# Mutations in a minibinder against nuclease A inhibitor-like protein

The starting design is a 72-residue minibinder that lays two helices across strands and loops of its target, nuclease A inhibitor-like protein.

Target sequence: MPVTLTIRDETTAGGVYSETPLEFSSERITVRELIRERVYQEAQDFNRQEDQRIFRGLVQPTDAERVLNGQRPEYRLKSRRTIDWKPQFEKAVEAFSHNGFFILIDHHQAESLDQVLVVNPRTQVSFVKLTMLVGG

Starting design: MTRMERLQEENDRVTLRLVLSAEEEVEDVLRNGRDEVRVARIRSNLERLRDFARANGGPEAVARAERVLGML

Here is the predicted structure of the unmutated complex.
């Protein structure tokens, strides 16, 4: 049975800054699959837009710079190009494994990529990034 | 409330929420027997949160994370 989850994005500095629906083909998904589908969708959404150089994705792509004055993660590509989701997914998996971001499912943190989640449309999913308030 | 105070409160709130969710996982591990891989991940997670809270002035989150780390 397909399920649509509302994916929230949060930072410690700005709170929830985005809510995006994401569809899965099953009510049983791994954390790895959750990350994969999120990364795939954000790359496709970016690639659909013409002349866009601001990527608002989970992790920084290559040949891009983080926009320093924003409360939400934004990355400016050094040139106009598409985003290949596969390298982005690999970067996201690596980042998750080293606590580069956190995933909350309802009130529990995802513990590993292979963890199986049993979800429904009411399941609350948040991707959370730690953001420094003071430069350092 | 000033802009900086609002940002600090939000930082503290979200950071503490992450620590509390990790605490729940620690309690579960202690109740259901220790898995070395799971413990290592939870410890790393809490250490990351503690260090972040220390750097950003979240003393409640620091105290909580230190206490929970001591349970492991």
């Amino acid at each position: 049975m397909p399920v649509t989850l509302t994916i929230r994005d949060e930072t410690t500095a700005g709170g929830v800054y985005s809510e995006t629906p994401l569809e899965f083909s099953s009510e049983r998904i791994t954390v790895r699959e959750l990350i994969r589908e999120r990364v795939y969708q954000e790359a496709q959404d970016f690639n659909r837009q013409e002349d866009q150089r601001i990527f608002r994705g989970l992790v920084q792509p290559t040949d891009a710079e983080r926009v320093l004055n924003g409360q939400r993660p934004e990355y400016r590509l050094k040139s106009r190009r598409t985003i290949d989701w596969k390298p982005q997914f690999e970067k996201a998996v690596e980042a998750f494994s080293h606590n580069g971001f956190f995933i909350l499912i309802d009130h529990h943190q995802a513990e590993s990529l292979d963890q199986v989640l049993v979800v429904n449309p009411r399941t609350q999913v948040s991707f959370v990034k730690l953001t420094m308030l003071v430069g350092g | 409330m000033t802009r900086m105070e609002r940002l600090q409160e939000e930082n503290d709130r979200v950071t503490l929420r992450l620590v509390l969710s990790a605490e729940e996982e620690v309690e579960d591990v202690l109740r259901n027997g220790r898995d070395e891989v799971r413990v290592a991940r939870i410890r790393s997670n809490l250490e990351r949160l503690r260090d972040f809270a220390r750097a950003n002035g979240g003393p409640e989150a620091v105290a909580r994370a230190e206490r929970v780390l001591g349970m492991l």

Helix 1 runs from target T12 and L133, past F102 and L104, to Q109 and E111. Helix 2 returns from target E111, past N99 and F102, to L130 and M132. All structures and binding effects described here are computed, and none comes from an experiment. Each variant mutates the running best, initially the starting design.

## E10F

E10F sends computed binding sharply down and is dropped. Binder E10, on helix 1, only grazes the target loop from T12 to G15. The variant has no reliable pose, so contacts cannot explain the loss.

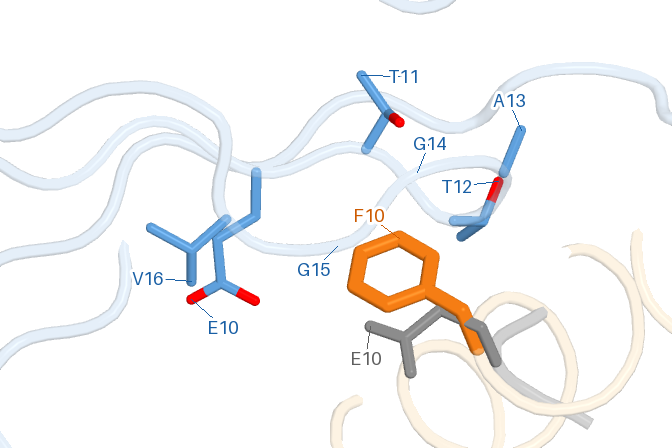
E10F overlaid on the earlier pose near target T12 to G15, with the old side chain gray, the new one orange and target residues blue. Here and below, any dashes link polar atoms that lie close in one sampled model; some don't hold up in repeat predictions, and the text doesn't count them.

## L7T/N45W/R48I

L7T/N45W/R48I is inferior by the score and is set aside. Beforehand, binder L7 brushes target T12, A13 and L133, while on helix 2, N45 hydrogen-bonds to target Q109 and R48 to the backbone of target N99. The variant cannot be placed with confidence, and no single mutation can be blamed.

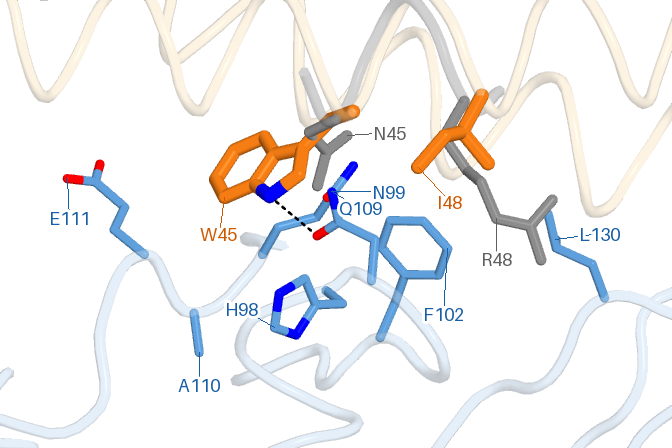
N45W and R48I among target N99, F102, Q109 and L130.

## R48H

R48H leaves computed binding about level, so arginine stays. Histidine keeps contact with target N99, loses the hydrogen bond to its backbone, and packs against target F102 instead of L130. That bond appears dispensable or readily compensated.

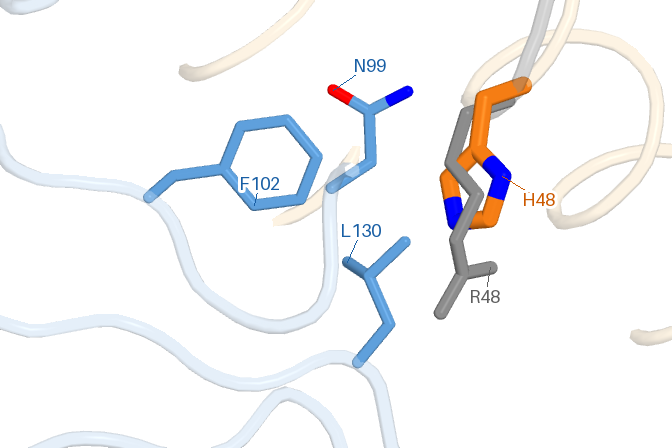
R48H beside target N99, F102 and L130.

## N11Y

With N11Y, the design is far inferior by the score. Binder N11, on helix 1, sits against target T12 and L133 and hydrogen-bonds to T12, including backbone to backbone. Tyrosine may be too bulky for so close an approach, though there is no dependable pose to confirm this.

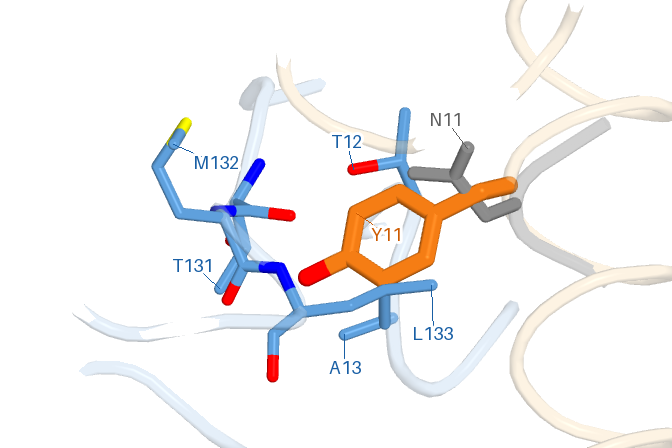
N11Y overlaid on the earlier pose near target T12, A13 and L133.

## N11S

Computed binding goes up greatly with N11S, which becomes the running best. Serine hydrogen-bonds to the backbone of target T12 and still rests against T12 and L133. Further along the helix, binder S21 gains packing against target H108 and Q109. The shorter side chain may let helix 1 settle more snugly.

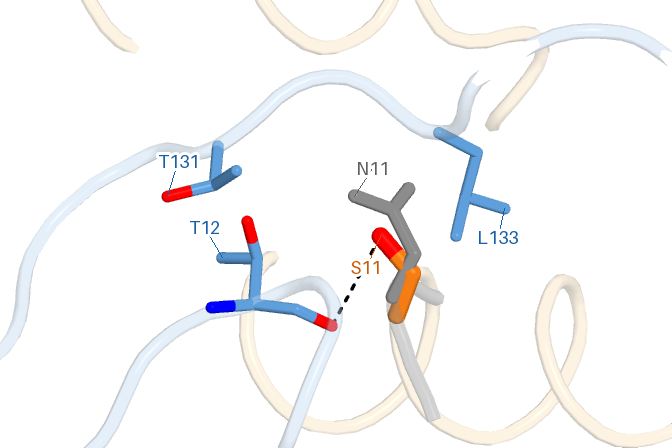
N11S with target T12, T131 and L133.

## N45Y

N45Y is far inferior by the score and is discarded. Asparagine packs against target F102 and hydrogen-bonds to Q109; tyrosine instead lies against target N99, Q109 and E111 and bonds to the A110 backbone. Binder R17 loses target L104, and binder S21 trades some of its contacts for bonds to the target backbone. Fitting the ring on helix 2 seems to disturb helix 1.

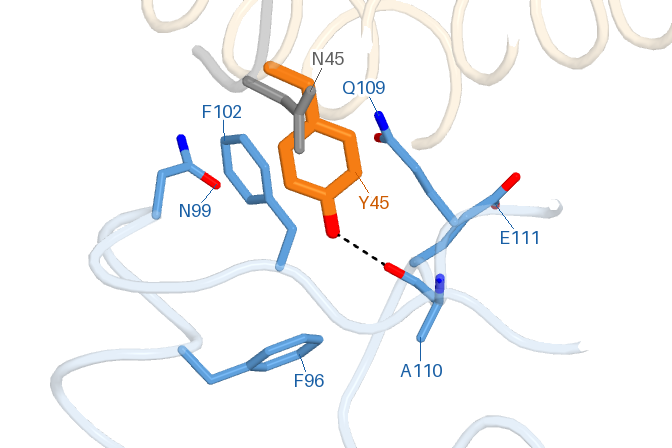
N45Y amid target N99, F102, Q109, A110 and E111.

## S11V

S11V brings computed binding down steeply, and serine stays. Valine lacks a hydroxyl for bonding to the backbone of target T12, and its branched shape may crowd that loop. Both explanations are tentative because no reliable pose emerges.

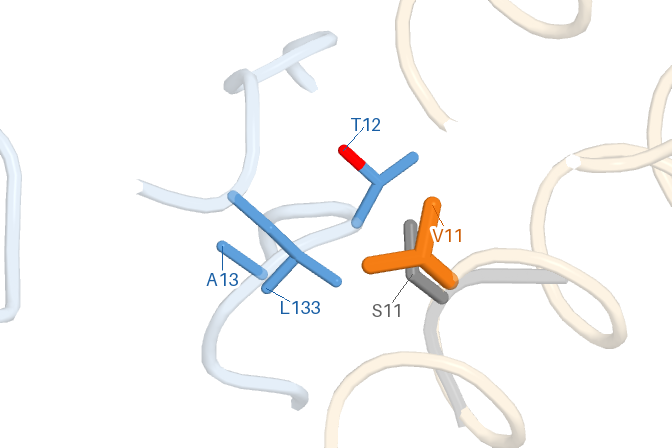
S11V overlaid on the earlier pose beside target T12, A13 and L133.

## E24I

E24I is about equal by the score and is not adopted. On helix 1, a hydrogen bond to target H108 gives way to packing against the same residue, suggesting that either kind of contact serves here.

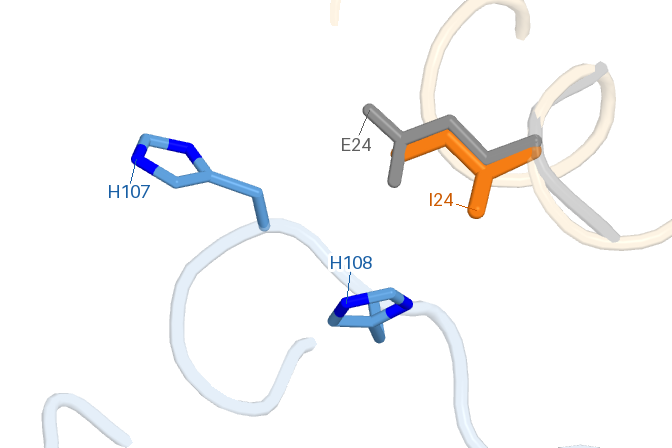
E24I next to target H107 and H108.

## N45K

N45K is superior by the score and joins N11S in the running best. Lysine preserves the packing against target F102 and the hydrogen bond to Q109, adding packing against Q109 and a bond to the target A110 backbone. Binder R41 loses its bond to the backbone of target E111. A slender, flexible chain probably suits this site because it can cross the aromatic ring and still reach polar partners.

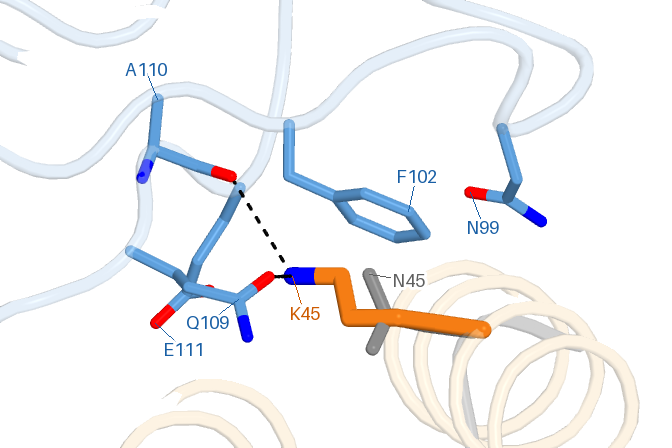
N45K with target F102, Q109, A110 and E111.

## R17H

Computed binding holds steady with R17H, which is not kept. This helix 1 position gives up a salt bridge to target E10 and packing against L104 for contact with target H107. The salt bridge therefore seems replaceable.

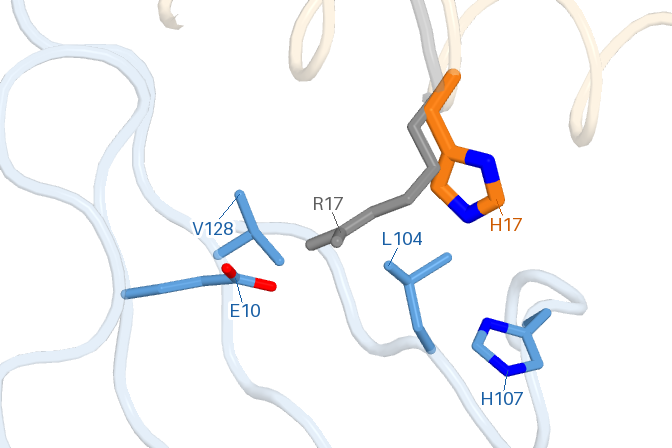
R17H near target E10, L104 and H107.

## E10F on the N11S/N45K background

This time E10F roughly ties the running best by the score and is left out. Binder E10 has no stable target contact, whereas phenylalanine lies against target T12 and G15. The contrast with the earlier large loss suggests that this mutation's effect depends on the surrounding sequence.

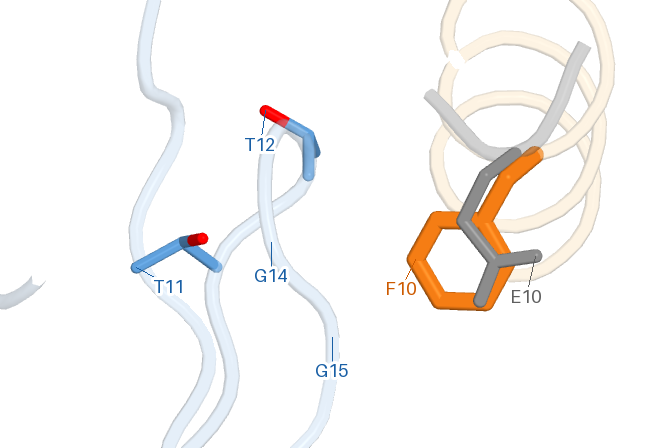
Binder E10F beside target T12 and G15.

## L7S

L7S makes little difference to computed binding, and leucine remains. Leucine skims target A13 and L133, and serine skims only L133, as fits a position at the edge of the interface.

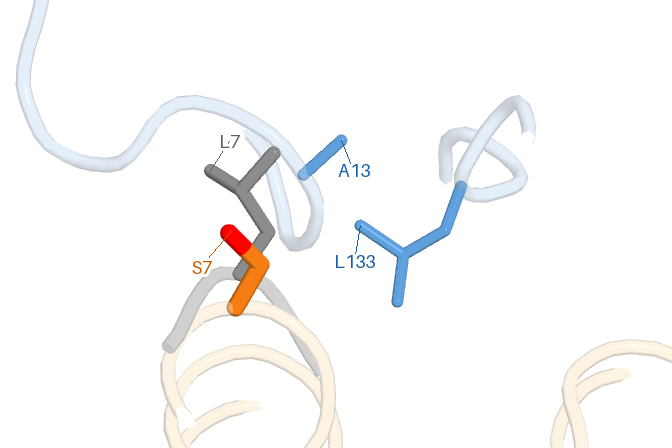
L7S near target A13 and L133.

## V14L/A22L/E25A

Computed binding goes up with V14L/A22L/E25A, and all three helix 1 mutations enter the running best. Binder L14 reaches beyond target T12 to E10 and V128, while binder L22 turns a glancing contact with target Q109 into packing. E25A removes a negative charge close to target E111.

On helix 2, R41 gains contact with target S112 and S44 another hydrogen bond to target N99, while K45 lets go of target Q109. Fuller packing and reduced repulsion could both help, but no variant separates their contributions.

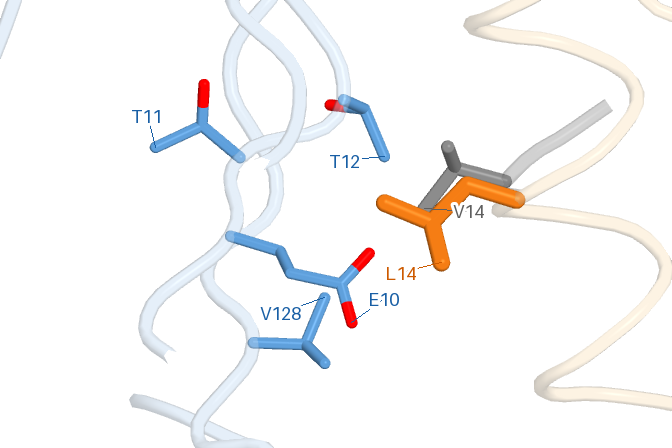
V14L with target E10, T12 and V128.

## S11N

The reversion S11N is inferior by the score, so serine is retained. Asparagine still sits against target T12 and L133 and hydrogen-bonds more extensively, reaching the target T131 backbone as well as T12. Small size apparently matters more here than extra bonds.

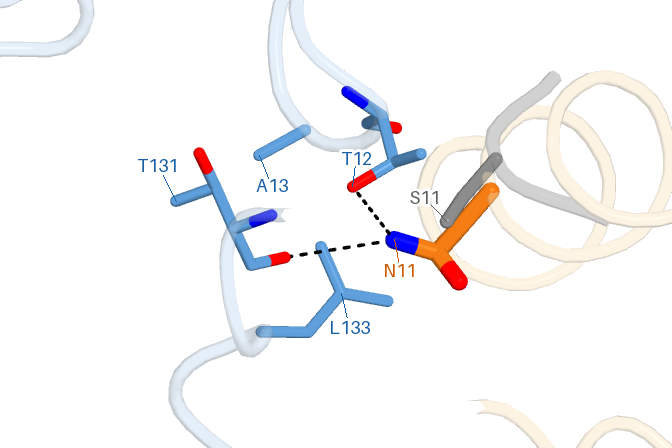
S11N among target T12, T131 and L133.

## L7R/E24P/R48D

L7R/E24P/R48D leaves computed binding essentially unchanged and is not carried forward. Binder R7 and M4 now pack against target L133, and binder P24 touches target H108 without the former hydrogen bond. Binder D48 bonds to target N99 in place of arginine's packing against N99, F102 and L130. Gains and losses may cancel, and proline generally carries a cost within a helix.

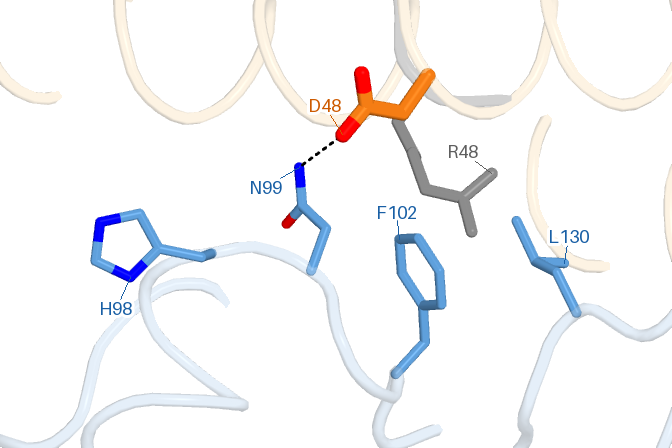
R48D beside target N99, F102 and L130.

## S21E

With S21E, computed binding goes down and the running best stands. Serine nestles against target H108 and Q109 and hydrogen-bonds to Q109, whereas glutamate contacts target H107. Binder L14 and R17 lose target E10, and binder L18 loses target F102. The longer, charged side chain may displace helix 1.

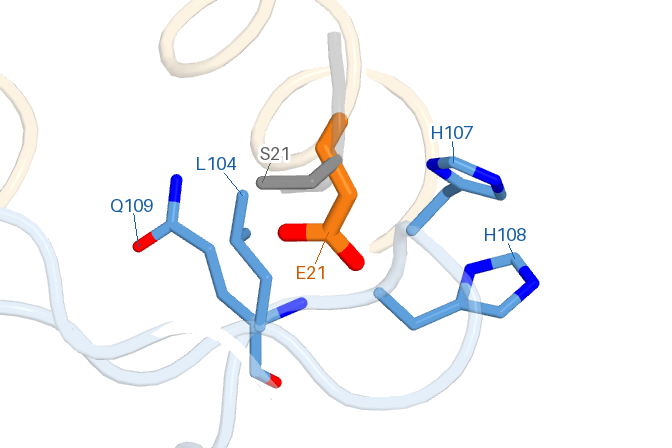
S21E with target H107, H108 and Q109.

## L18F

L18F proves inferior by the score and is dropped. Leucine, on helix 1, covers the hydrophobic patch of target F102, L104 and V128. Phenylalanine exchanges F102 for target T12, and binder L14 loses target E10 and V128. The larger ring appears to compete with its neighbour for room.

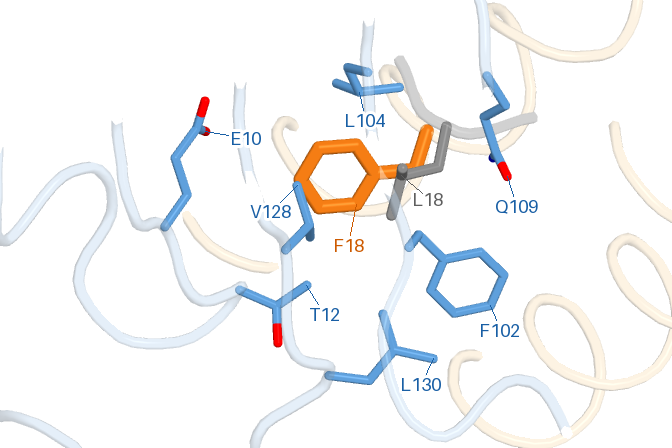
L18F amid target T12, F102, L104 and V128.

## L18I

L18I is on a par with the running best by the score, so leucine stays. Isoleucine keeps target F102 and V128 but loses L104 and the backbone hydrogen bond to target Q109, while binder K45 regains packing against Q109. The patch seems to tolerate an aliphatic side chain of the same size.

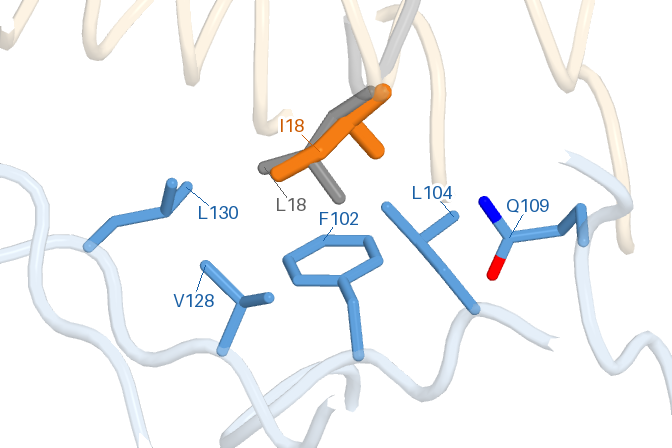
L18I near target F102, L104, Q109 and V128.

## S11W

S11W drives computed binding far down and is rejected. Tryptophan contacts target T12, A13 and L133 and bonds to the backbone of T131 instead of T12. Binder L14 loses target E10 and V128, and binder R48 loses target F102, suggesting that bulk here unseats contacts on both helices.

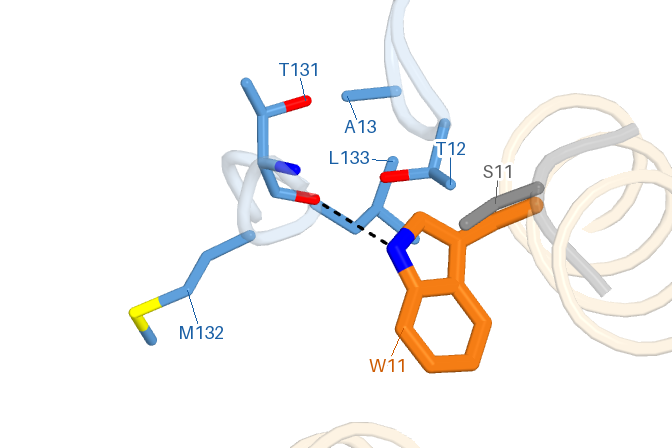
S11W with target T12, A13, T131 and L133.

## Final design: N11S/V14L/A22L/E25A/N45K

The overall best design is far superior to the start by the score, and its interface is predicted with confidence.

Final sequence: MTRMERLQEESDRLTLRLVLSLEEAVEDVLRNGRDEVRVARIRSKLERLRDFARANGGPEAVARAERVLGML

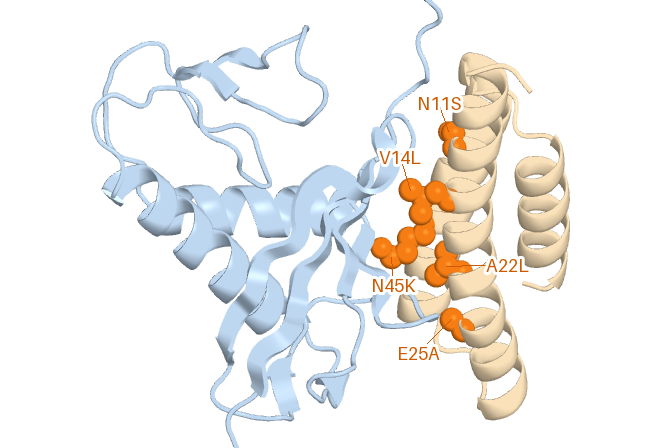
The whole final complex, with the target pale blue, the binder pale orange and side chains that differ from the start as orange spheres.

## What the predictions favor against this target

The predictions favor small polar side chains at two points on helix 1. Binder position 11, facing target T12, is the clearest case: serine outperforms asparagine, valine and tryptophan, and tyrosine falls far below asparagine. At binder position 21, serine is preferred to glutamate beside target H108 and Q109.

Between them, medium aliphatic residues suit target F102, L104 and V128, with leucine or isoleucine at binder position 18. Leucines at 14 and 22 with alanine at 25 are favored as a set.

On helix 2, position 45 does best with lysine, which in the final model packs against target F102 and E111 and hydrogen-bonds to N99. Binder L49, F52, A55 and N56 cover the target stretch from L130 to L133, and binder R38 forms a salt bridge with target E111, although no variant tests these residues. Binder positions 7, 17, 24 and 48 tolerate the single mutations tried.

For predicted binding, the things to avoid are aromatic rings at binder positions 11, 18 and 45, valine at 11 and glutamate at 21. New local contacts can come at the expense of others along the helices.